# A nanobody against acylphosphatase, mutation by mutation

The target was an acylphosphatase from Alphaproteobacteria.

Target sequence: MADQQVRLLITGRVQGVWYRGWTVETATKLGLKGWVRNLMSGQVEAVAQGDESSIDALIKACHDGPQLASVESIDVTEDNSPLDDVDDFRQIK

Starting nanobody, numbered sequentially along the chain: EVQLVESGGGVVQPGRSLRLSCAASGFTFSRTWMHWVRQAPGKGLEWIGNIFRSGVTNTNPSLKSLVTISRDDSTNTLYLQMNSLRAEDTAIYYCARNSPGHGKAGGNLYYIDSWGKGTLVTVSS

The two are predicted to dock like this:
Amino acid sequence: MADQQVRLLITGRVQGVWYRGWTVETATKLGLKGWVRNLMSGQVEAVAQGDESSIDALIKACHDGPQLASVESIDVTEDNSPLDDVDDFRQIK
Amino acid sequence: EVQLVESGGGVVQPGRSLRLSCAASGFTFSRTWMHWVRQAPGKGLEWIGNIFRSGVTNTNPSLKSLVTISRDDSTNTLYLQMNSLRAEDTAIYYCARNSPGHGKAGGNLYYIDSWGKGTLVTVSS
């Protein structure tokens, strides 16, 4: 199966509710590479690379999120940016 | 040219099952999120569910036990299996394509860019 890379823009009550930490744990369990960060807009942004099934599972899981989060929407865009020297999933600034 | 052609509709008795098909052409079906949407007489559009490229599905919670969405990428066909049909399931059922390269997760119709003509399902004794 070919690796895919997507960019997620997550809108809702998603900052200050452990969303980034939860995303790292979830993506790591799915074997995905990439990162997650908070945006000044109040959104959370992530880039995930890996197996197509694992990316789809991440998107589905992120729509639920951790208990305290309230996700309004997730915009998903195919991403072609290189993830140089990234071998795990982590929080970034 | 994008084409989506639904089939399998008709009159069915309450409690029976029905499988709808949607033949797709004019785009790379295997790389595309697909949706089922229905419209009951005099009502607005109701999202039934979608299916991701990998086959992972999301279903409207009000319908989750009644429907199953699947795809066959070798034949460019989207399927909707409906079980235990009720009179309130009478509707025109639409196959719909999500815009390539962009999407929203969940039941939002925002990124649907192509629709089939629909197939009528009438649940009646």

Every structure and outcome described here was predicted by computation, not measured in an experiment.

## Round 1: S54→K and G106→A

The binder mutations S54→K in CDR2 and G106→A in CDR3 made predicted binding weaker. Neither this variant nor the starting design could be placed reliably on the target, so no contacts explained the difference. The starting design remained the template, the best design so far and the basis of the next variant.

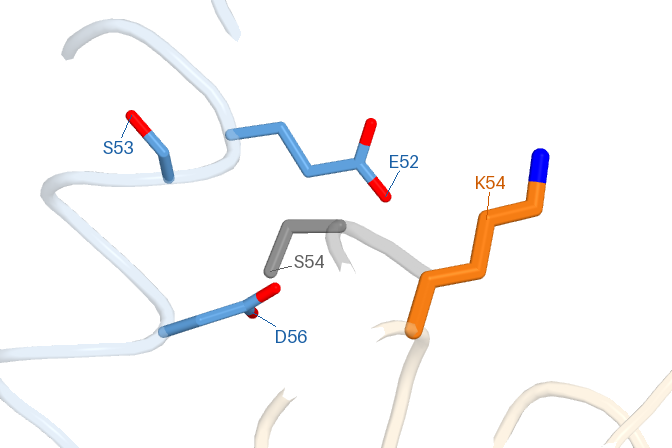
Binder S54→K near target E52, S53 and D56, with the old side chain in gray, the new one in orange and target residues in blue. In every panel, a dashed line is a polar contact in that particular model; the text goes by what most predictions agree on, which may be fewer bonds.

## Round 2: N58→I

Relative to the template, N58→I in CDR2 made the predicted interaction stronger. The binder now took up a well-defined position, with I58 against target K60 and H63. Isoleucine probably suited the lysine's hydrocarbon stem and the histidine's ring better than a polar amide had. This variant became the template.

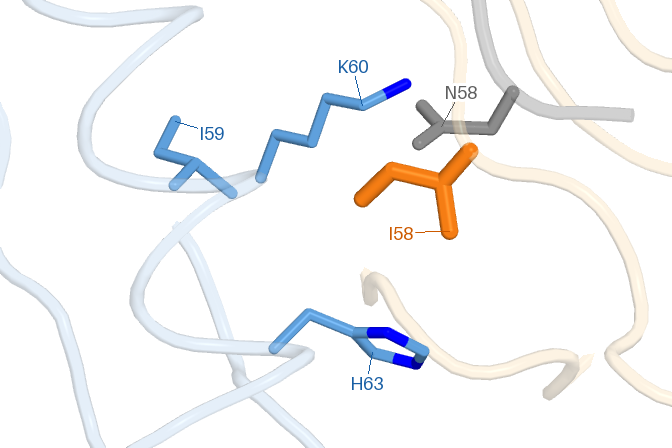
Binder N58→I with target I59, K60 and H63.

## Round 3: T57→S

With T57→S in CDR2, the modelled complex stayed about as strong as before. Both residues made a backbone hydrogen bond to target K60, which suggested that threonine's methyl group mattered little. A backbone hydrogen bond between binder S54 and target D56 disappeared without evident cost. The template kept T57.

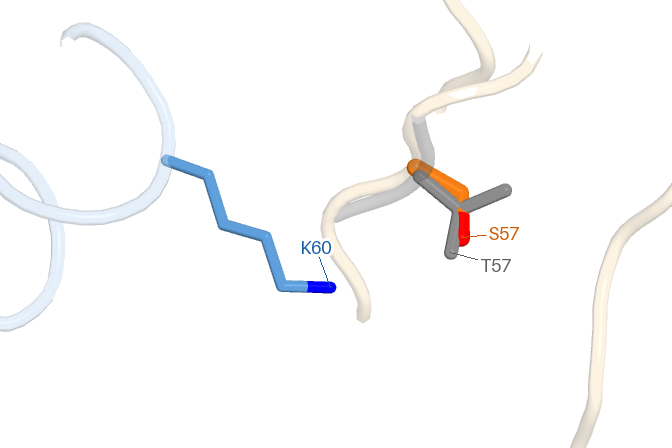
Binder T57→S beside target K60.

## Round 4: F52→N and G103→M

Much weaker binding was computed for F52→N in CDR2 combined with G103→M in CDR3. In the template, F52 lay against target D56 and I59, and G103 shared a main-chain hydrogen bond with target V76. The variant had no dependable binding geometry and was dropped. Lost aromatic packing or crowding of the paired backbones could each have been responsible.

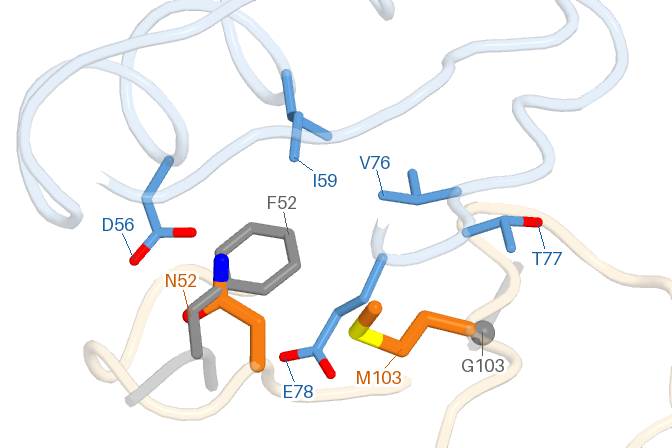
Binder G103→M and F52→N with target D56, I59, V76, T77 and E78.

## Round 5: A105→V

As a result of A105→V in CDR3, predicted affinity was gained. Valine kept alanine's main-chain hydrogen bond with target I74 and also reached target H63. Binder framework residue P61 met H63 too, while the backbone hydrogen bond from binder S54 to target D56 was lost. Fuller nonpolar packing around the histidine was the likely benefit, and V105 joined I58 in the template.

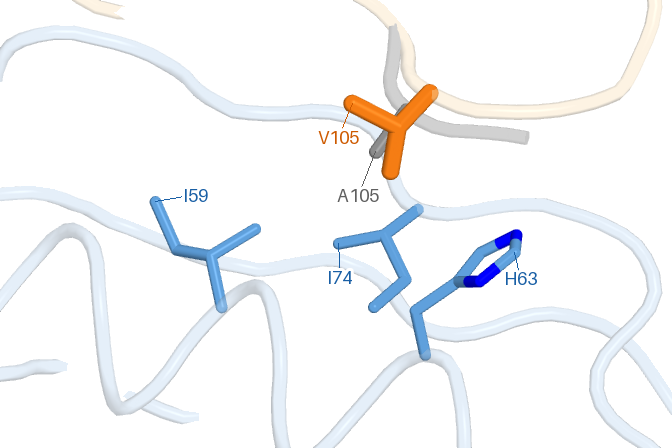
Binder A105→V with target I59, H63 and I74.

## Round 6: V56→A

V56→A in CDR2 made predicted binding much weaker. Valine had rested on D56 and K60 of the target helix, whereas alanine held no lasting contact. Binder I58 also parted from target I59, and binder P61 from target H63. New contacts, from binder W33 to target I59 and from binder R53 to target D56, did not compensate. A methyl group seemed too small to seat the loop, and V56 was retained.

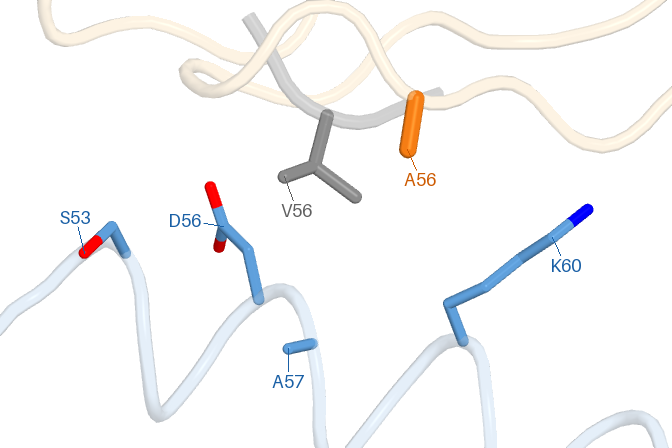
Binder V56→A with target S53, D56, A57 and K60.

## Round 7: W33→Y

Compared with the template, W33→Y in CDR1 made the computed interaction far weaker. Tryptophan had packed against target V76, and with tyrosine the binder's placement became uncertain. The smaller, more polar ring apparently could not replace the broad indole, so W33 stayed.

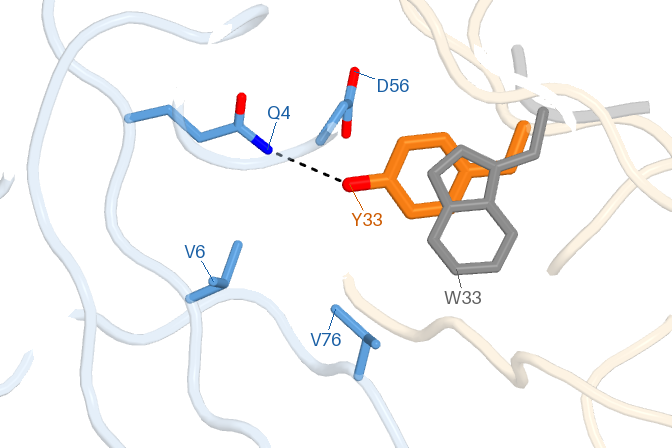
Binder W33→Y with target Q4, V6, D56 and V76.

## Round 8: S54→M and Y111→E

Owing to S54→M in CDR2 and Y111→E in CDR3, the modelled complex weakened greatly. Serine had touched target S53 and hydrogen-bonded to target D56, but methionine found no stable partner. Y111 had only grazed target D75, and glutamate put a negative charge beside that aspartate.

Binder V56, I58 and P61 also lost contacts, though W33 and R53 gained some. The missing hydrogen bond and the charge repulsion were both plausible causes, and neither mutation was kept.

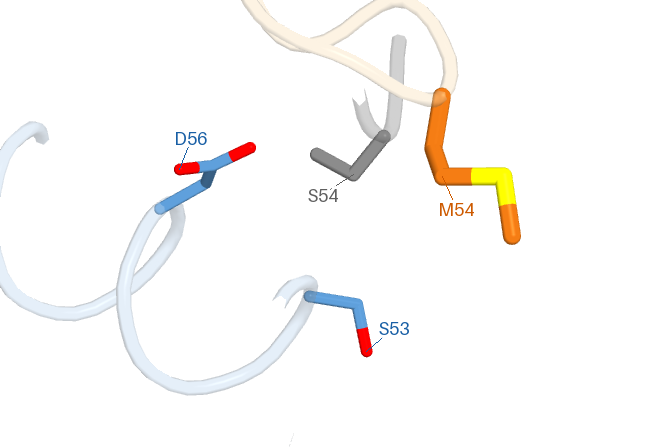
Binder S54→M with target S53 and D56.

## Round 9: G107→R

Weaker binding was computed for G107→R in CDR3. Glycine had brushed target E72 and S73. Arginine only brushed E72, forming no salt bridge despite their opposite charges. Such faint contacts explained little, although the loop may have needed glycine's flexibility. The template was unchanged.

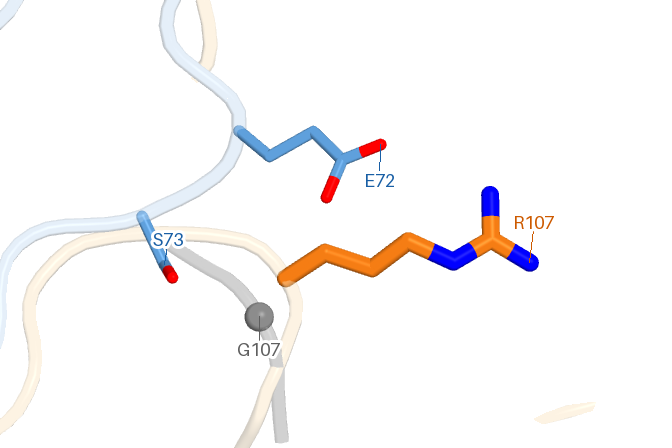
Binder G107→R with target E72 and S73.

## Round 10: W33→V and V56→W

As a result of W33→V in CDR1 and V56→W in CDR2, much predicted affinity was lost. In the template, W33 met target V76, and V56 met target D56 and K60. Exchanging the side chains left no trustworthy arrangement of the complex. Valine may have underfilled one site, or tryptophan overfilled the other, and the pair was discarded.

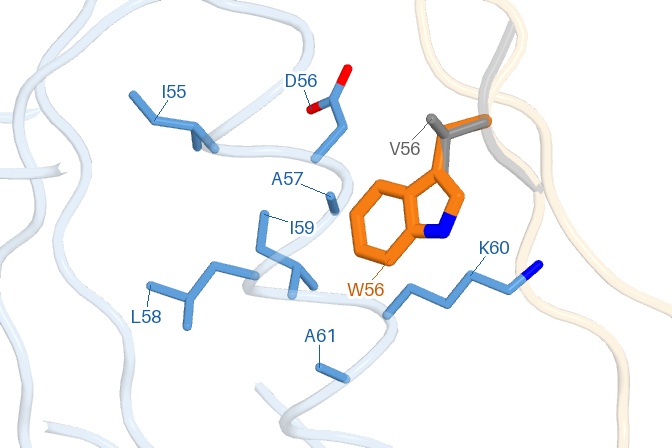
Binder V56→W, with the variant laid onto the template's pose, beside target residues I55 through A61.

## Round 11: V105→G

V105→G in CDR3 made predicted binding much weaker. The main-chain hydrogen bond with target I74 survived, but target H63 lost its packing with both this position and binder P61, and binder I58 left target I59. A new backbone hydrogen bond from binder G106 to H63 did not make up for this.

Valine thus ranked above both alanine and glycine, consistent with a need for nonpolar bulk beside the histidine. It remained in the template.

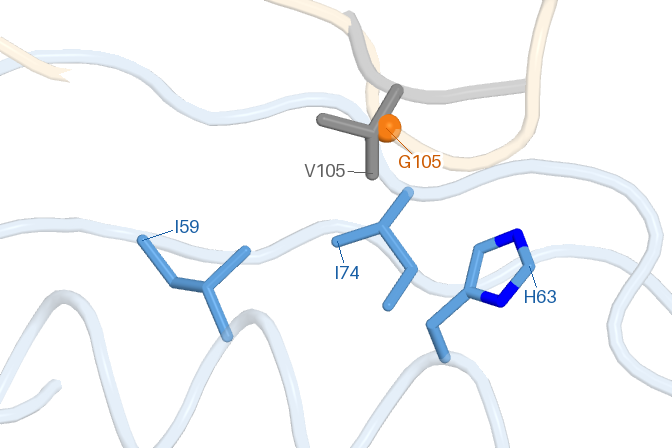
Binder V105→G with target I59, H63 and I74.

## Round 12: S54→G and G101→D

Relative to the template, S54→G in CDR2 and G101→D in CDR3 made the predicted interaction far weaker. Position 54 gave up its contact with target S53 and its hydrogen bond to target D56, which it now only skimmed. At position 101, a main-chain hydrogen bond with target E78 gave way to a close approach of like charges. Binder K104 also lost contact with target S73. Either mutation could have done the damage, and both were set aside.

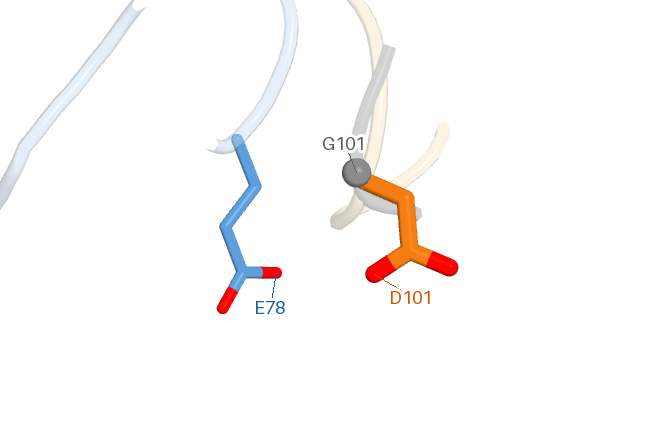
Binder G101→D beside target E78.

## Round 13: R53→P and I58→A

Owing to R53→P and I58→A, both in CDR2, the modelled complex weakened sharply. Arginine had lain against target E52 and formed a salt bridge with it, while proline made no persistent contact. Isoleucine had covered target I59, K60 and H63, while alanine scarcely reached K60 and H63. Binder W47 gained a contact with H63.

Charge pairing and nonpolar packing vanished together, so their shares in the loss were unclear. The template kept R53 and I58.

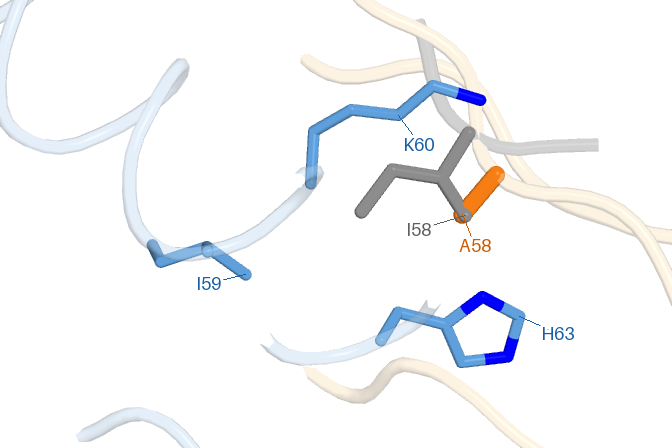
Binder I58→A with target I59, K60 and H63.

## Round 14: G101→M

For G101→M in CDR3, the computation gave weaker binding. Methionine preserved the main-chain hydrogen bond with target E78 and added packing against that residue, so the contacts did not account for the result. Glycine may have allowed a backbone shape that a side chain strained. G101 was retained.

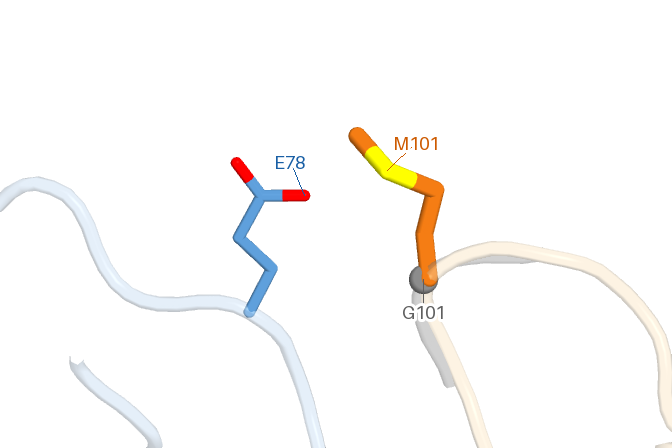
Binder G101→M beside target E78.

## Round 15: F52→R

As a result of F52→R in CDR2, predicted affinity fell steeply. Phenylalanine had pressed against target D56 and I59, and with arginine the binder could no longer be positioned with confidence. Although the aspartate offered an opposite charge, this site appeared to prefer a flat, nonpolar ring. F52 stayed.

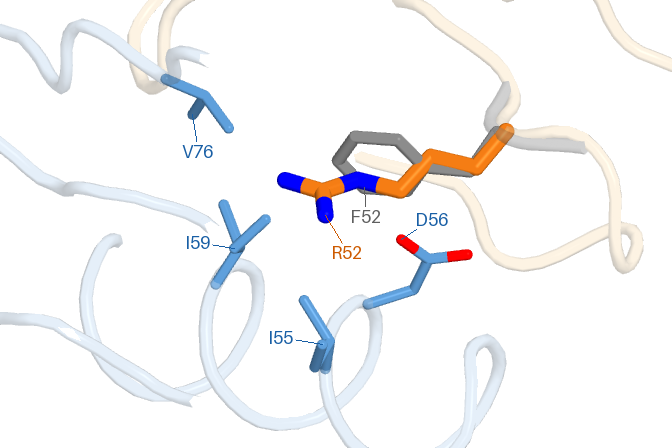
Binder F52→R, with the variant laid onto the template's pose, near target I55, D56, I59 and V76.

## Round 16: G106→Y

G106→Y in CDR3 made predicted binding weaker. Glycine had made only glancing contact with target H63, E72 and S73, whereas tyrosine packed against H63 and E72. The added contact did not explain the loss, which may have reflected strain in the loop. Round 1 fitted that reading, although its G106→A was not tested alone. The template kept glycine.

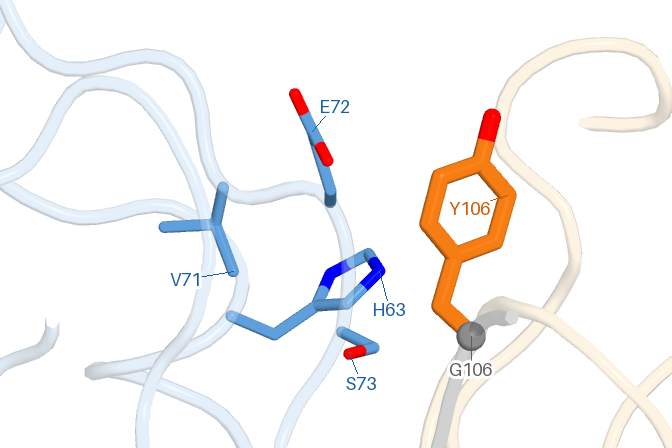
Binder G106→Y with target H63, V71, E72 and S73.

## Round 17: T32→Y and V56→I

Compared with the template, T32→Y in CDR1 and V56→I in CDR2 made the predicted interaction stronger. Position 32 had no sustained contact with the target before or after. Isoleucine kept valine's contacts with target D56 and K60 and extended to target S53 and A57.

Wider coverage of the helix was the likelier explanation, but an indirect contribution from Y32 could not be excluded. Both mutations were carried forward.

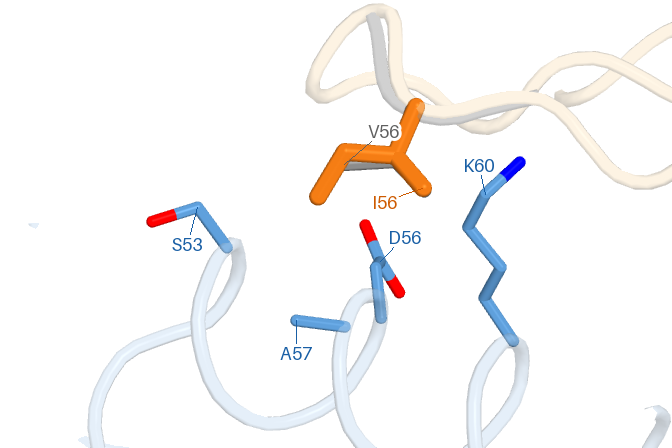
Binder V56→I with target S53, D56, A57 and K60.

## The design with T32→Y, V56→I, N58→I and A105→V

The variant from round 17 was the best overall. Its predicted binding was far stronger than that of the starting design, and its interface was modelled with confidence.

Final sequence: EVQLVESGGGVVQPGRSLRLSCAASGFTFSRYWMHWVRQAPGKGLEWIGNIFRSGITITNPSLKSLVTISRDDSTNTLYLQMNSLRAEDTAIYYCARNSPGHGKVGGNLYYIDSWGKGTLVTVSS

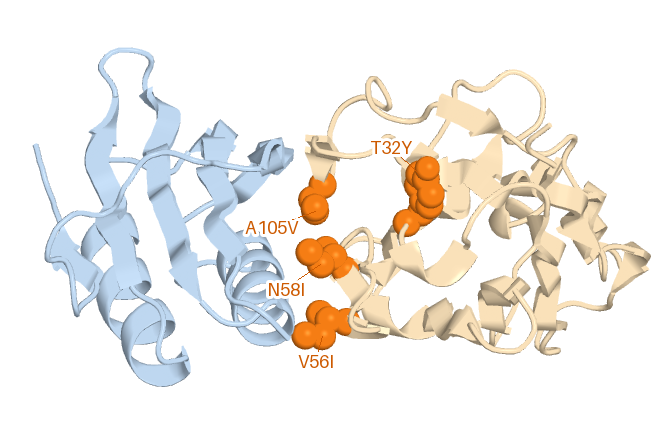
The whole final complex, with the target in pale blue, the binder in pale orange and the changed binder side chains Y32, I56, I58 and V105 as orange spheres.

## What the predictions favored

Along the target helix, the predictions favored nonpolar side chains of well-matched size: phenylalanine at binder position 52, isoleucine or valine at 56, isoleucine at 58 and valine at 105. Binder I58, V105 and P61 gathered around target H63. Polar contacts bordered this patch, with salt bridges from binder R53 to target E52 and from binder K64 to target D64, and a hydrogen bond from binder S54 to target D56. Binder position 57 accepted threonine or serine. Tryptophan was preferred at binder position 33, although it was not among the final design's main contacts.

Along the target strand, they favored main-chain pairing, with binder G101, G103, V105 and G107 bonded to target E78, V76, I74 and E72, respectively. Binder H102 rested on target T77, and binder K104 formed a salt bridge with target D75.

The predictions argued against replacing binder W33 or F52, shrinking positions 56 or 105, and putting bulky side chains in place of the glycines at 101, 106 or 107, even where that added contacts. Less certainly, since the evidence came from paired mutations, they also argued against replacing binder R53, S54 or G103, trimming I58 to alanine, and placing acidic side chains beside target D75 or E78.